# Editing a minibinder against head decoration protein

An exposed leucine on head decoration protein lay at the center of this site, between a short strand and a glycine-rich loop. An 81-residue minibinder faced it with two helices.

Target sequence: MTEKYELKYDNLIAGGVSPVVSKGETVKSGGVYLRGTVLGRITEGGKLVPVDSSKTDGSERPYAVLAETVDAKEDKAAAVYLTGEFNKDALIFGGSDTVDKHEVVLREIGIFVKTTV

Starting binder: DHYWSYYQIQMGATLLVLNMLNNKLAKGEKVIKDEFIAEVWSRLKNALGAEYIEPLSDKERAEMVEKALRELGYDPEKVFQ

Here is the predicted structure of the unmutated complex.
Amino acid sequence: MTEKYELKYDNLIAGGVSPVVSKGETVKSGGVYLRGTVLGRITEGGKLVPVDSSKTDGSERPYAVLAETVDAKEDKAAAVYLTGEFNKDALIFGGSDTVDKHEVVLREIGIFVKTTV
Amino acid sequence: DHYWSYYQIQMGATLLVLNMLNNKLAKGEKVIKDEFIAEVWSRLKNALGAEYIEPLSDKERAEMVEKALRELGYDPEKVFQ
């Protein structure tokens, strides 16, 4: 009963396939980050920031989707989804990026974007 | 332990406004004021929790979206048709 109703109306999660969650990730200080933010991984140090195609530090490519809203006044541990099926319209990108910029790379790493009606 | 201040809610609104505008502009879509504002607050409710959003009046919600637009360098009257 509960499973049937819970899984069908998540603004972010768009599919029945369970996402892979990682809880050991560090989000770099930078203020408020919202659930659904597509994160890139800075190569040196491995900290996560909103993906931004204008970067050259490794965070120009998507790595994960932020699973919980955090206020990162300092570097902060956060849960992320490494894979999953997500509502295209609920994803948030850094800089001036949109989903079109990253959709192919997201798919290659197991993050599928869908339009929910 | 999830206490979101007014400033944090405003920051969240600004992030959503930017992202939603980038999508609208990339697609050449019109920005309809009431629909745009409602969508911002629907997404923030899901990200922050209903208890932070529901106490805000419709006027406060509109004003915060317009403030977000101005902080991003947009004129709300020009953005909303």
């Amino acid at each position: 009963m509960t499973e049937k109703y819970e899984l069908k109306y998540d603004n972010l999660i768009a599919g029945g396939v369970s996402p892979v969650v990682s809880k050991g990730e560090t989000v770099k200080s930078g203020g408020v980050y919202l659930r659904g933010t597509v994160l890139g991984r800075i190569t040196e140090g491995g900290k996560l920031v909103p993906v931004d195609s204008s970067k050259t530090d490794g965070s120009e490519r998507p790595y994960a989707v932020l699973a919980e809203t955090v206020d990162a006044k300092e570097d902060k541990a956060a849960a992320v989804y490494l894979t999953g099926e997500f509502n295209k319209d609920a994803l948030i990108f850094g800089g001036s990026d949109t989903v079109d910029k990253h959709e192919v790379v997201l798919r290659e790493i197991g993050i599928f974007v869908k339009t929910t009606v | 332990d999830h206490y979101w201040s007014y400033y944090q809610i405003q920051m969240g609104a600004t992030l959503l406004v930017l992202n939603m505008l980038n999508n609208k502009l990339a697609k050449g879509e019109k920005v309809i004021k009431d629909e745009f504002i409602a969508e911002v607050w629907s997404r923030l409710k899901n990200a922050l929790g209903a208890e932070y959003i529901e106490p805000l009046s419709d006027k406060e919600r509109a004003e915060m979206v317009e403030k977000a637009l101005r902080e991003l360098g947009y004129d709300p009257e020009k953005v909303f048709q």

All structures were predicted, and every binding outcome was computed from them rather than measured. Each mutant was compared with the parent sequence, the best design up to that point. Edits and numbered positions refer to the binder, and three-letter names to the target unless marked otherwise.

## L15F and N19I

On the first helix, the binder's Leu15 rested against Leu34, while its Asn19 touched Ile92 and hydrogen-bonded to the Phe93 backbone. With both replaced, the parent sequence was predicted to remain much the better binder. No reliable pose emerged, perhaps partly because isoleucine's side chain cannot hydrogen-bond.

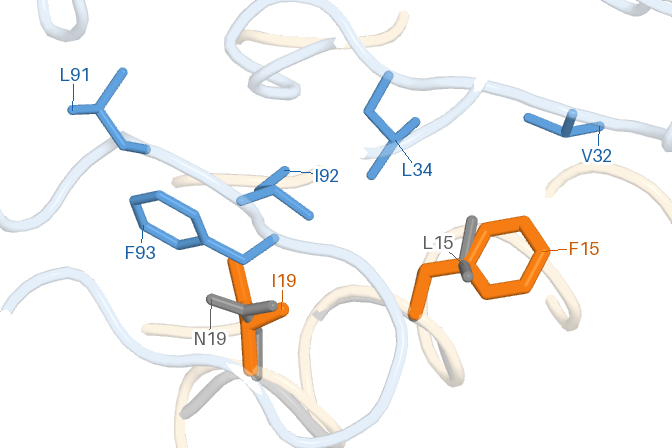
L15F and N19I overlaid on the parent pose, with old side chains gray, new ones orange and target residues, including Leu34, Ile92 and Phe93, blue. Each close-up shows one of several predicted models, with close polar atoms joined by dashes; only those that persist from model to model count as bonds in the text.

## L44Y and L48H

These second-helix leucines touched Leu34 and Thr69, respectively. The mutant's predicted affinity was far lower. Its placement was uncertain, and the rigid, more polar rings may have fitted poorly.

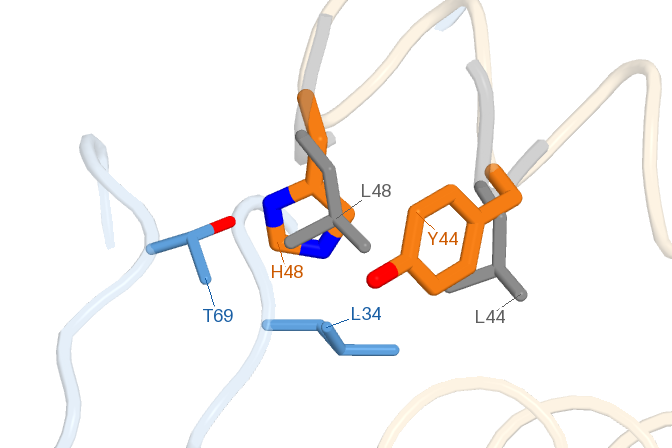
L44Y and L48H overlaid on the parent pose near Leu34 and Thr69.

## G12Y and N19L

The binder's Gly12 grazed Leu34, and its Asn19 bonded to the Phe93 backbone. When these edits were modeled, the complex was greatly destabilized. It had no dependable pose, leaving crowding and a lost hydrogen bond as possible causes.

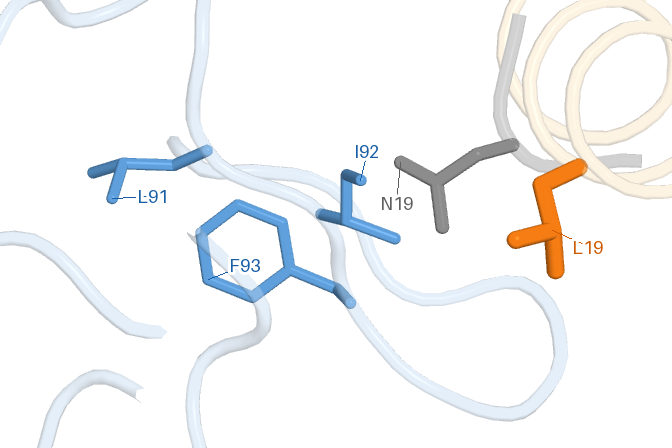
N19L beside Leu91, Ile92 and Phe93.

## G12W and L44M

Both original residues bordered Leu34, the glycine only lightly. The parent sequence was expected to bind far better than this mutant. No convincing arrangement formed, plausibly because tryptophan needed room that glycine had not.

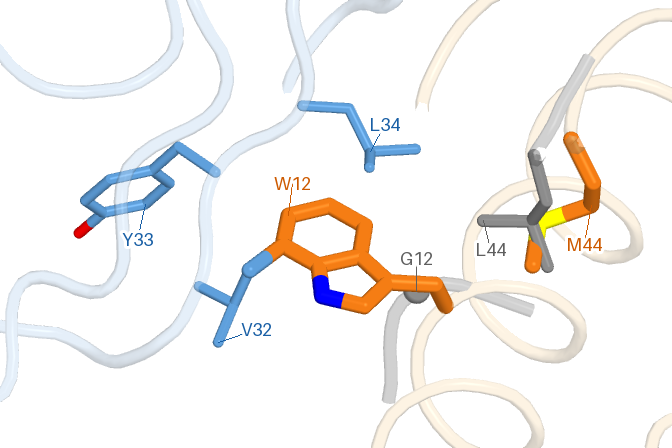
G12W and L44M around Val32, Tyr33 and Leu34.

## N19I and A47Y

The binder's Asn19 engaged Ile92 and Phe93, while its Ala47 touched Leu34 and bonded through its backbone to Thr69. Computed affinity fell sharply. The mutant could not be placed reliably, and either the lost polar group or tyrosine's bulk could have been responsible.

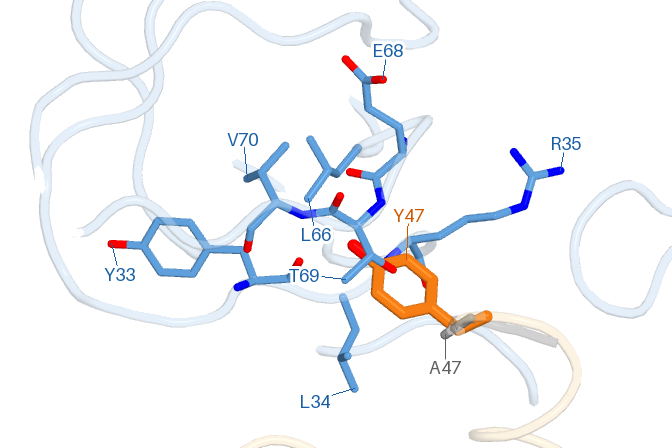
A47Y overlaid on the parent pose among Leu34, Arg35 and Thr69.

## G12Y and N23I

The glycine lightly touched Leu34, and the asparagine brushed Thr98 and Val99. The edits strongly destabilized the modeled complex. Again no clear pose appeared, consistent with limited space at position 12, though N23I may have contributed.

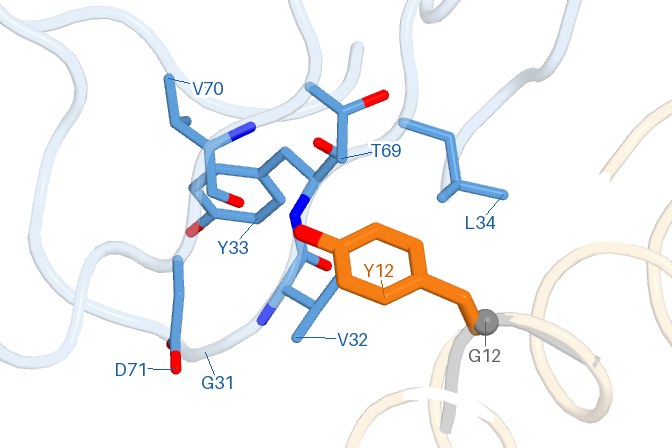
G12Y overlaid on the parent pose near Val32, Leu34 and Thr69.

## L16Y and L18P

The binder's Leu16 lay against Leu34 and Ile92, while its Leu18 just reached Gly95. The parent sequence remained the better predicted binder. Tyrosine kept both partners, but proline had none. Position 43 gained packing against Asp89, while positions 44 and 48 lost Leu34 and Thr69. Proline, lacking a backbone amide hydrogen, may have distorted the helix.

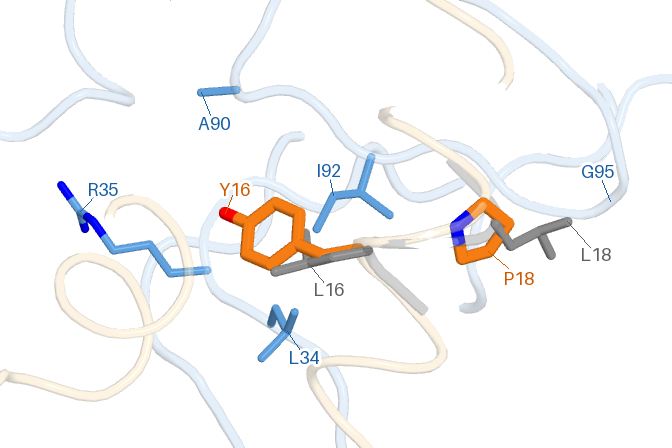
L16Y and L18P with Leu34, Ile92 and Gly95.

## N19S and N46D

The first asparagine engaged Ile92 and the Phe93 backbone, and the second touched Asn11. Predicted affinity was far higher, and this mutant became the parent sequence.

Serine preserved the old contacts and added packing against Phe93, while aspartate gained a hydrogen bond to Asn11. Position 15 moved onto Tyr33 and Ile92, positions 15 and 16 left Leu34, and position 8 added packing against Asp71. The smaller serine may have let the helix settle closer, although neither edit was tested alone.

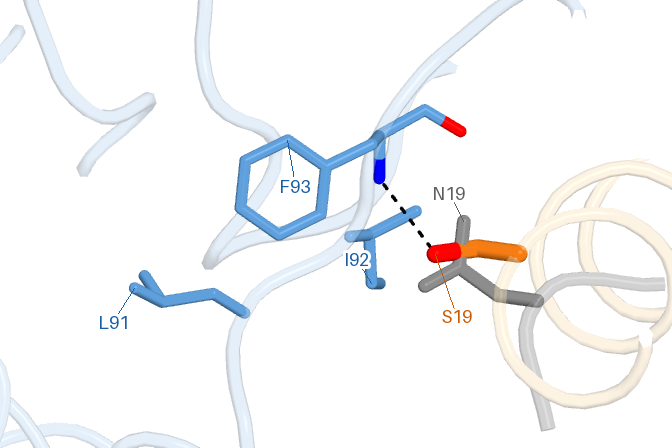
N19S beside Leu91, Ile92 and Phe93.

## S19N and L48N

The serine held Ile92 and Phe93, and the leucine now touched Leu34 and Thr69. When both became asparagine, the modeled complex was severely destabilized. No trustworthy pose remained, possibly because the edits undid a close fit and put a polar amide beside Leu34.

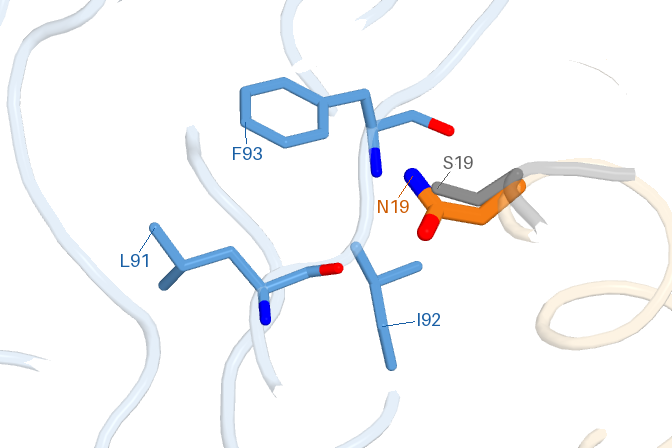
S19N overlaid on the parent pose near Ile92 and Phe93.

## M11D and L16V

The methionine covered Gly31 and Val32, and the leucine met Ile92. Predictions favored the parent sequence by a wide margin. Aspartate made no lasting contact, and valine only skimmed Leu34 and Ile92. Position 15 slipped from Tyr33 to Leu34, and positions 8 and 43 lost packing on Asp71 and a bond to Ala90, respectively. Shorter side chains probably reduced hydrophobic burial.

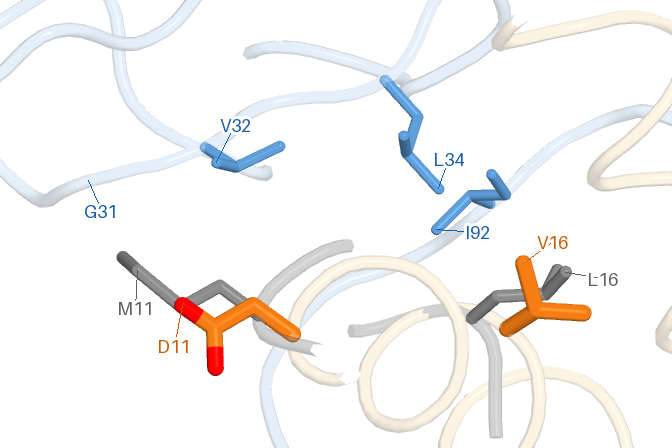
M11D and L16V with Val32, Leu34 and Ile92.

## Q8V and G12V

The glutamine leaned on Val32 and hydrogen-bonded to Asp71, while the glycine grazed Val32 and Leu34. The mutant's computed affinity was much lower. Its pose was unresolved, but valine could not replace that hydrogen bond and may have crowded position 12.

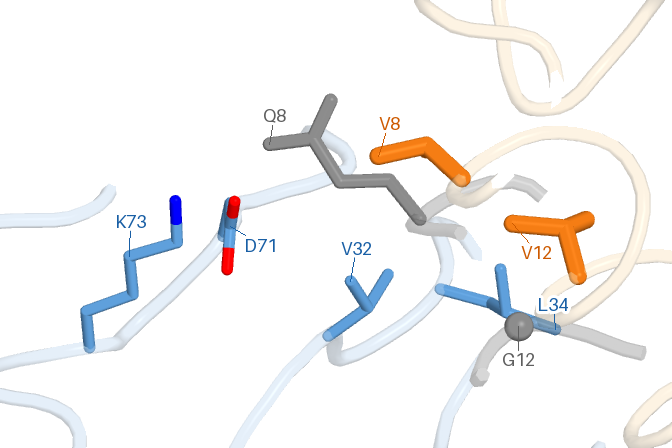
Q8V and G12V near Val32, Leu34 and Asp71.

## W4I and D46Q

The tryptophan, in a binder loop, lay across Thr69 and Val70, and the aspartate bonded to Asn11. Modeling these edits greatly destabilized the complex. Isoleucine found no steady partner, and glutamine touched Asn11 without the hydrogen bond. Either loss could have mattered.

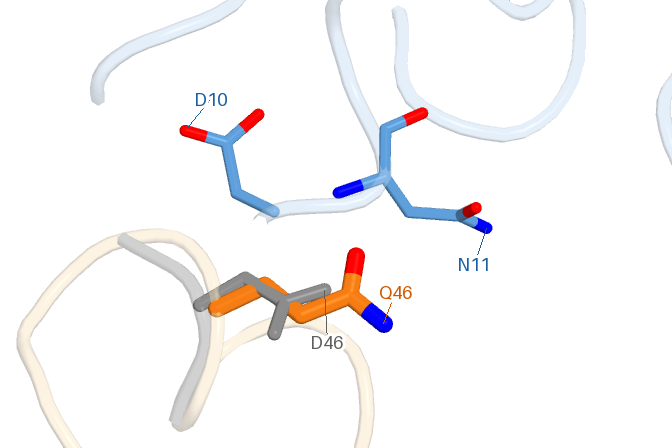
D46Q beside Asp10 and Asn11.

## A47G and Y74K

The alanine touched Leu34 and bonded through its backbone to Thr69, whereas the loop tyrosine had no regular target partner. The mutant was predicted to outperform the parent sequence, and both edits were carried forward.

Glycine kept the backbone bond but gave up Leu34. Position 16 regained Leu34, position 44 lost it, and position 4 lost Val70. Removing a methyl group may have eased the fit, though an indirect effect of lysine was also possible.

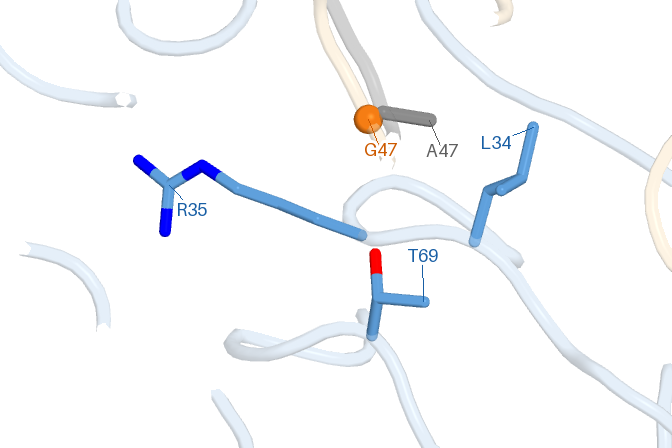
A47G near Leu34, Arg35 and Thr69.

## K27I and D46H

The lysine brushed Asp89, and the aspartate by now only grazed Asn11. Predicted affinity dropped steeply. Isoleucine just reached Asp100, while histidine touched Asn11 and bonded to the Tyr9 backbone. Position 44 regained Leu34, but position 43 lost its bond to Ala90. These mixed changes did not explain so large a decline.

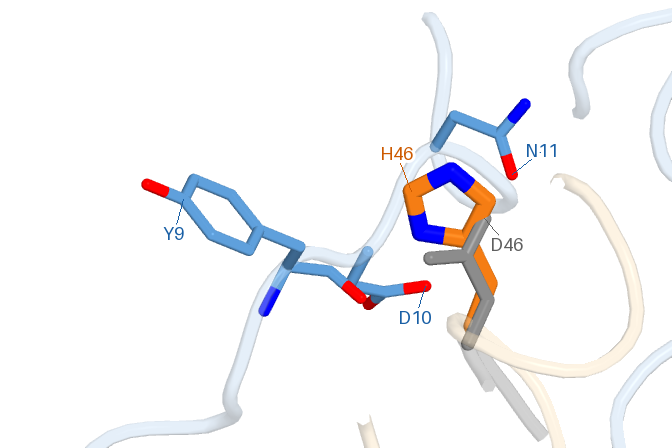
D46H beside Tyr9, Asp10 and Asn11.

## N23L and E51L

The asparagine now rested on Thr98 and bonded to the Val99 backbone, while the glutamate had no consistent contact. With two leucines, the modeled complex was much less stable. No credible pose emerged, perhaps reflecting loss of the asparagine's hydrogen bond.

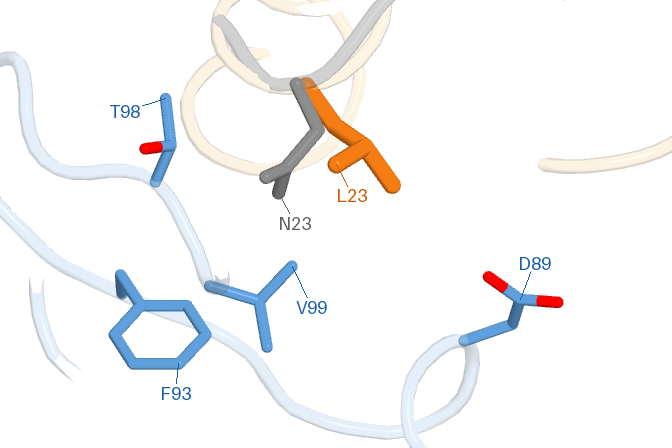
N23L overlaid on the parent pose near Thr98 and Val99.

## N22R and Y52E

The asparagine bonded to the Gly95 backbone and touched Ser96, while the tyrosine lacked a stable target partner. The parent sequence was expected to stay far ahead as a binder. Arginine touched and bonded to Ser96, possibly a poor exchange for the Gly95 bond, though Y52E could have acted indirectly.

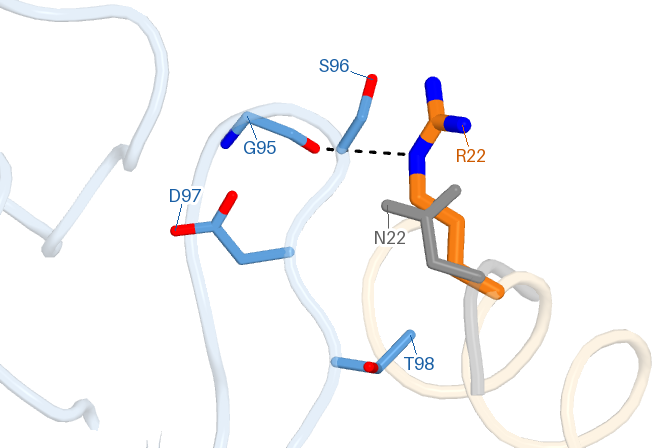
N22R beside Gly95, Ser96 and Asp97.

## N22Y and A26T

The same asparagine was replaced along with an alanine that skimmed Thr98. Computed affinity was far lower. The mutant had no well-defined placement, again suggesting that large side chains at position 22 suited the target's loop poorly.

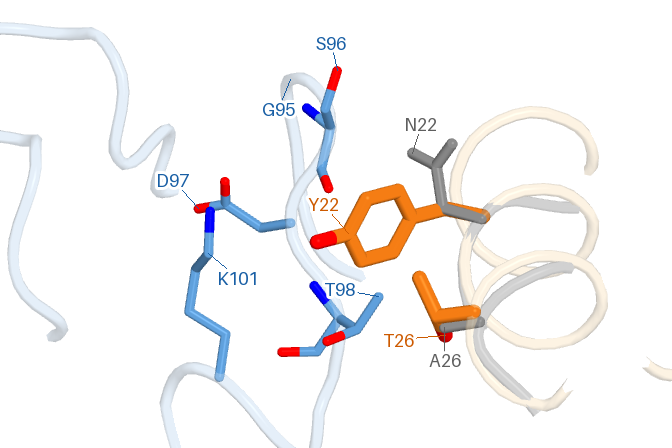
N22Y and A26T overlaid on the parent pose near Gly95, Ser96 and Thr98.

## D1S and Y7D

Neither the terminal aspartate nor the first-helix tyrosine touched the target consistently. When the edits were modeled, the complex was stabilized, and the mutant became the parent sequence. Neither new residue made steady contact, so the interface offered no explanation. Aspartate near a helix's start can favor folding, which may have helped.

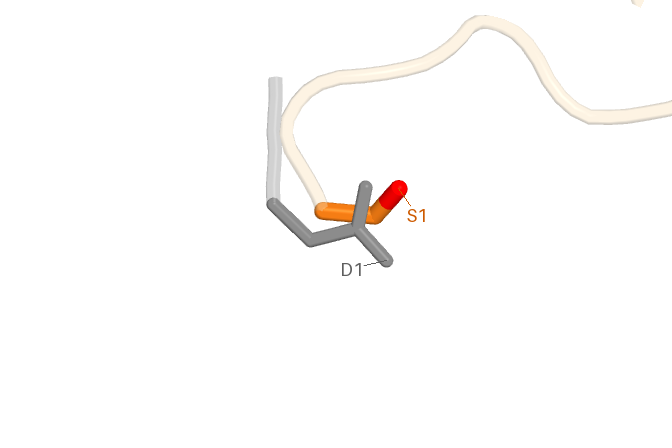
D1S, with no target residue close enough to draw.

## M11I and L15Q

The methionine touched Val32, and the leucine nestled among Tyr33, Pro50 and Ile92. The parent sequence was predicted to bind better and was retained. Isoleucine kept Val32, while glutamine lost Pro50 but bonded to Thr37 and the Leu34 backbone. Positions 4 and 44 gained Asp71 and Leu34, respectively. The new bonds may not have repaid the cost of stripping water from an amide.

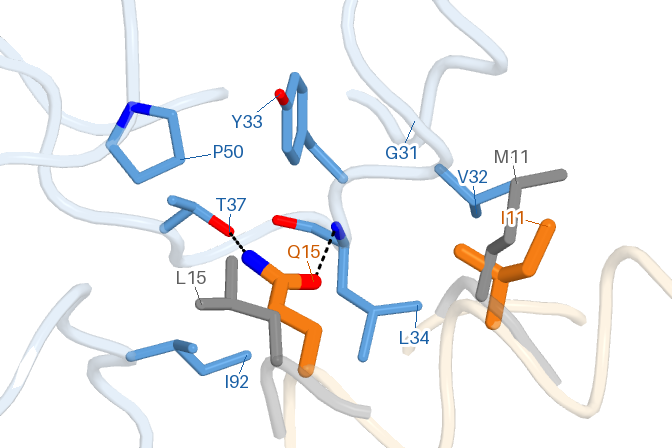
M11I and L15Q with Val32, Tyr33, Thr37, Pro50 and Ile92.

## The resulting design and the target's preferences

The best design carried D1S, Y7D, N19S, N46D, A47G and Y74K. Its interface was modeled confidently, and it was predicted to bind far better than the start.

Final binder: SHYWSYDQIQMGATLLVLSMLNNKLAKGEKVIKDEFIAEVWSRLKDGLGAEYIEPLSDKERAEMVEKALRELGKDPEKVFQ

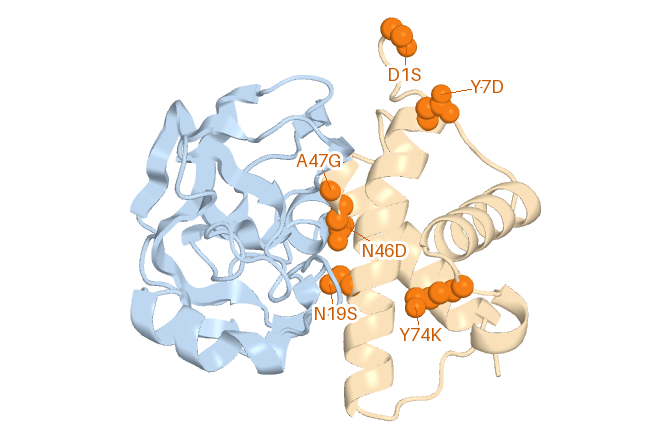
The final complex, with the target pale blue, the binder pale orange and side chains that differ from the start as orange spheres.

The predictions favored a hydrophobic center, with the binder's Met11, Leu15, Leu16 and Leu48 covering the target's Val32, Tyr33, Leu34, Pro50 and Ile92, and the binder's Trp4 resting on Thr69.

Around it, they favored polar side chains. The binder's compact Ser19, Asn22 and Asn23 bonded to the target backbone at Phe93, Gly95 and Val99. Its Arg43 reached the backbone from Asp89 to Leu91, and its Gln8 bonded to Asp71. Glycine at positions 12 and 47 and aspartate at 46 completed the preferred pattern.

Because edits came in pairs, individual preferences remained inferences. Taken together, the predictions argued against bulk at positions 12, 22 and 47, hydrophobic replacements at 8, 19 and 23, polar residues at 11, 15 and 48, and proline within the first helix.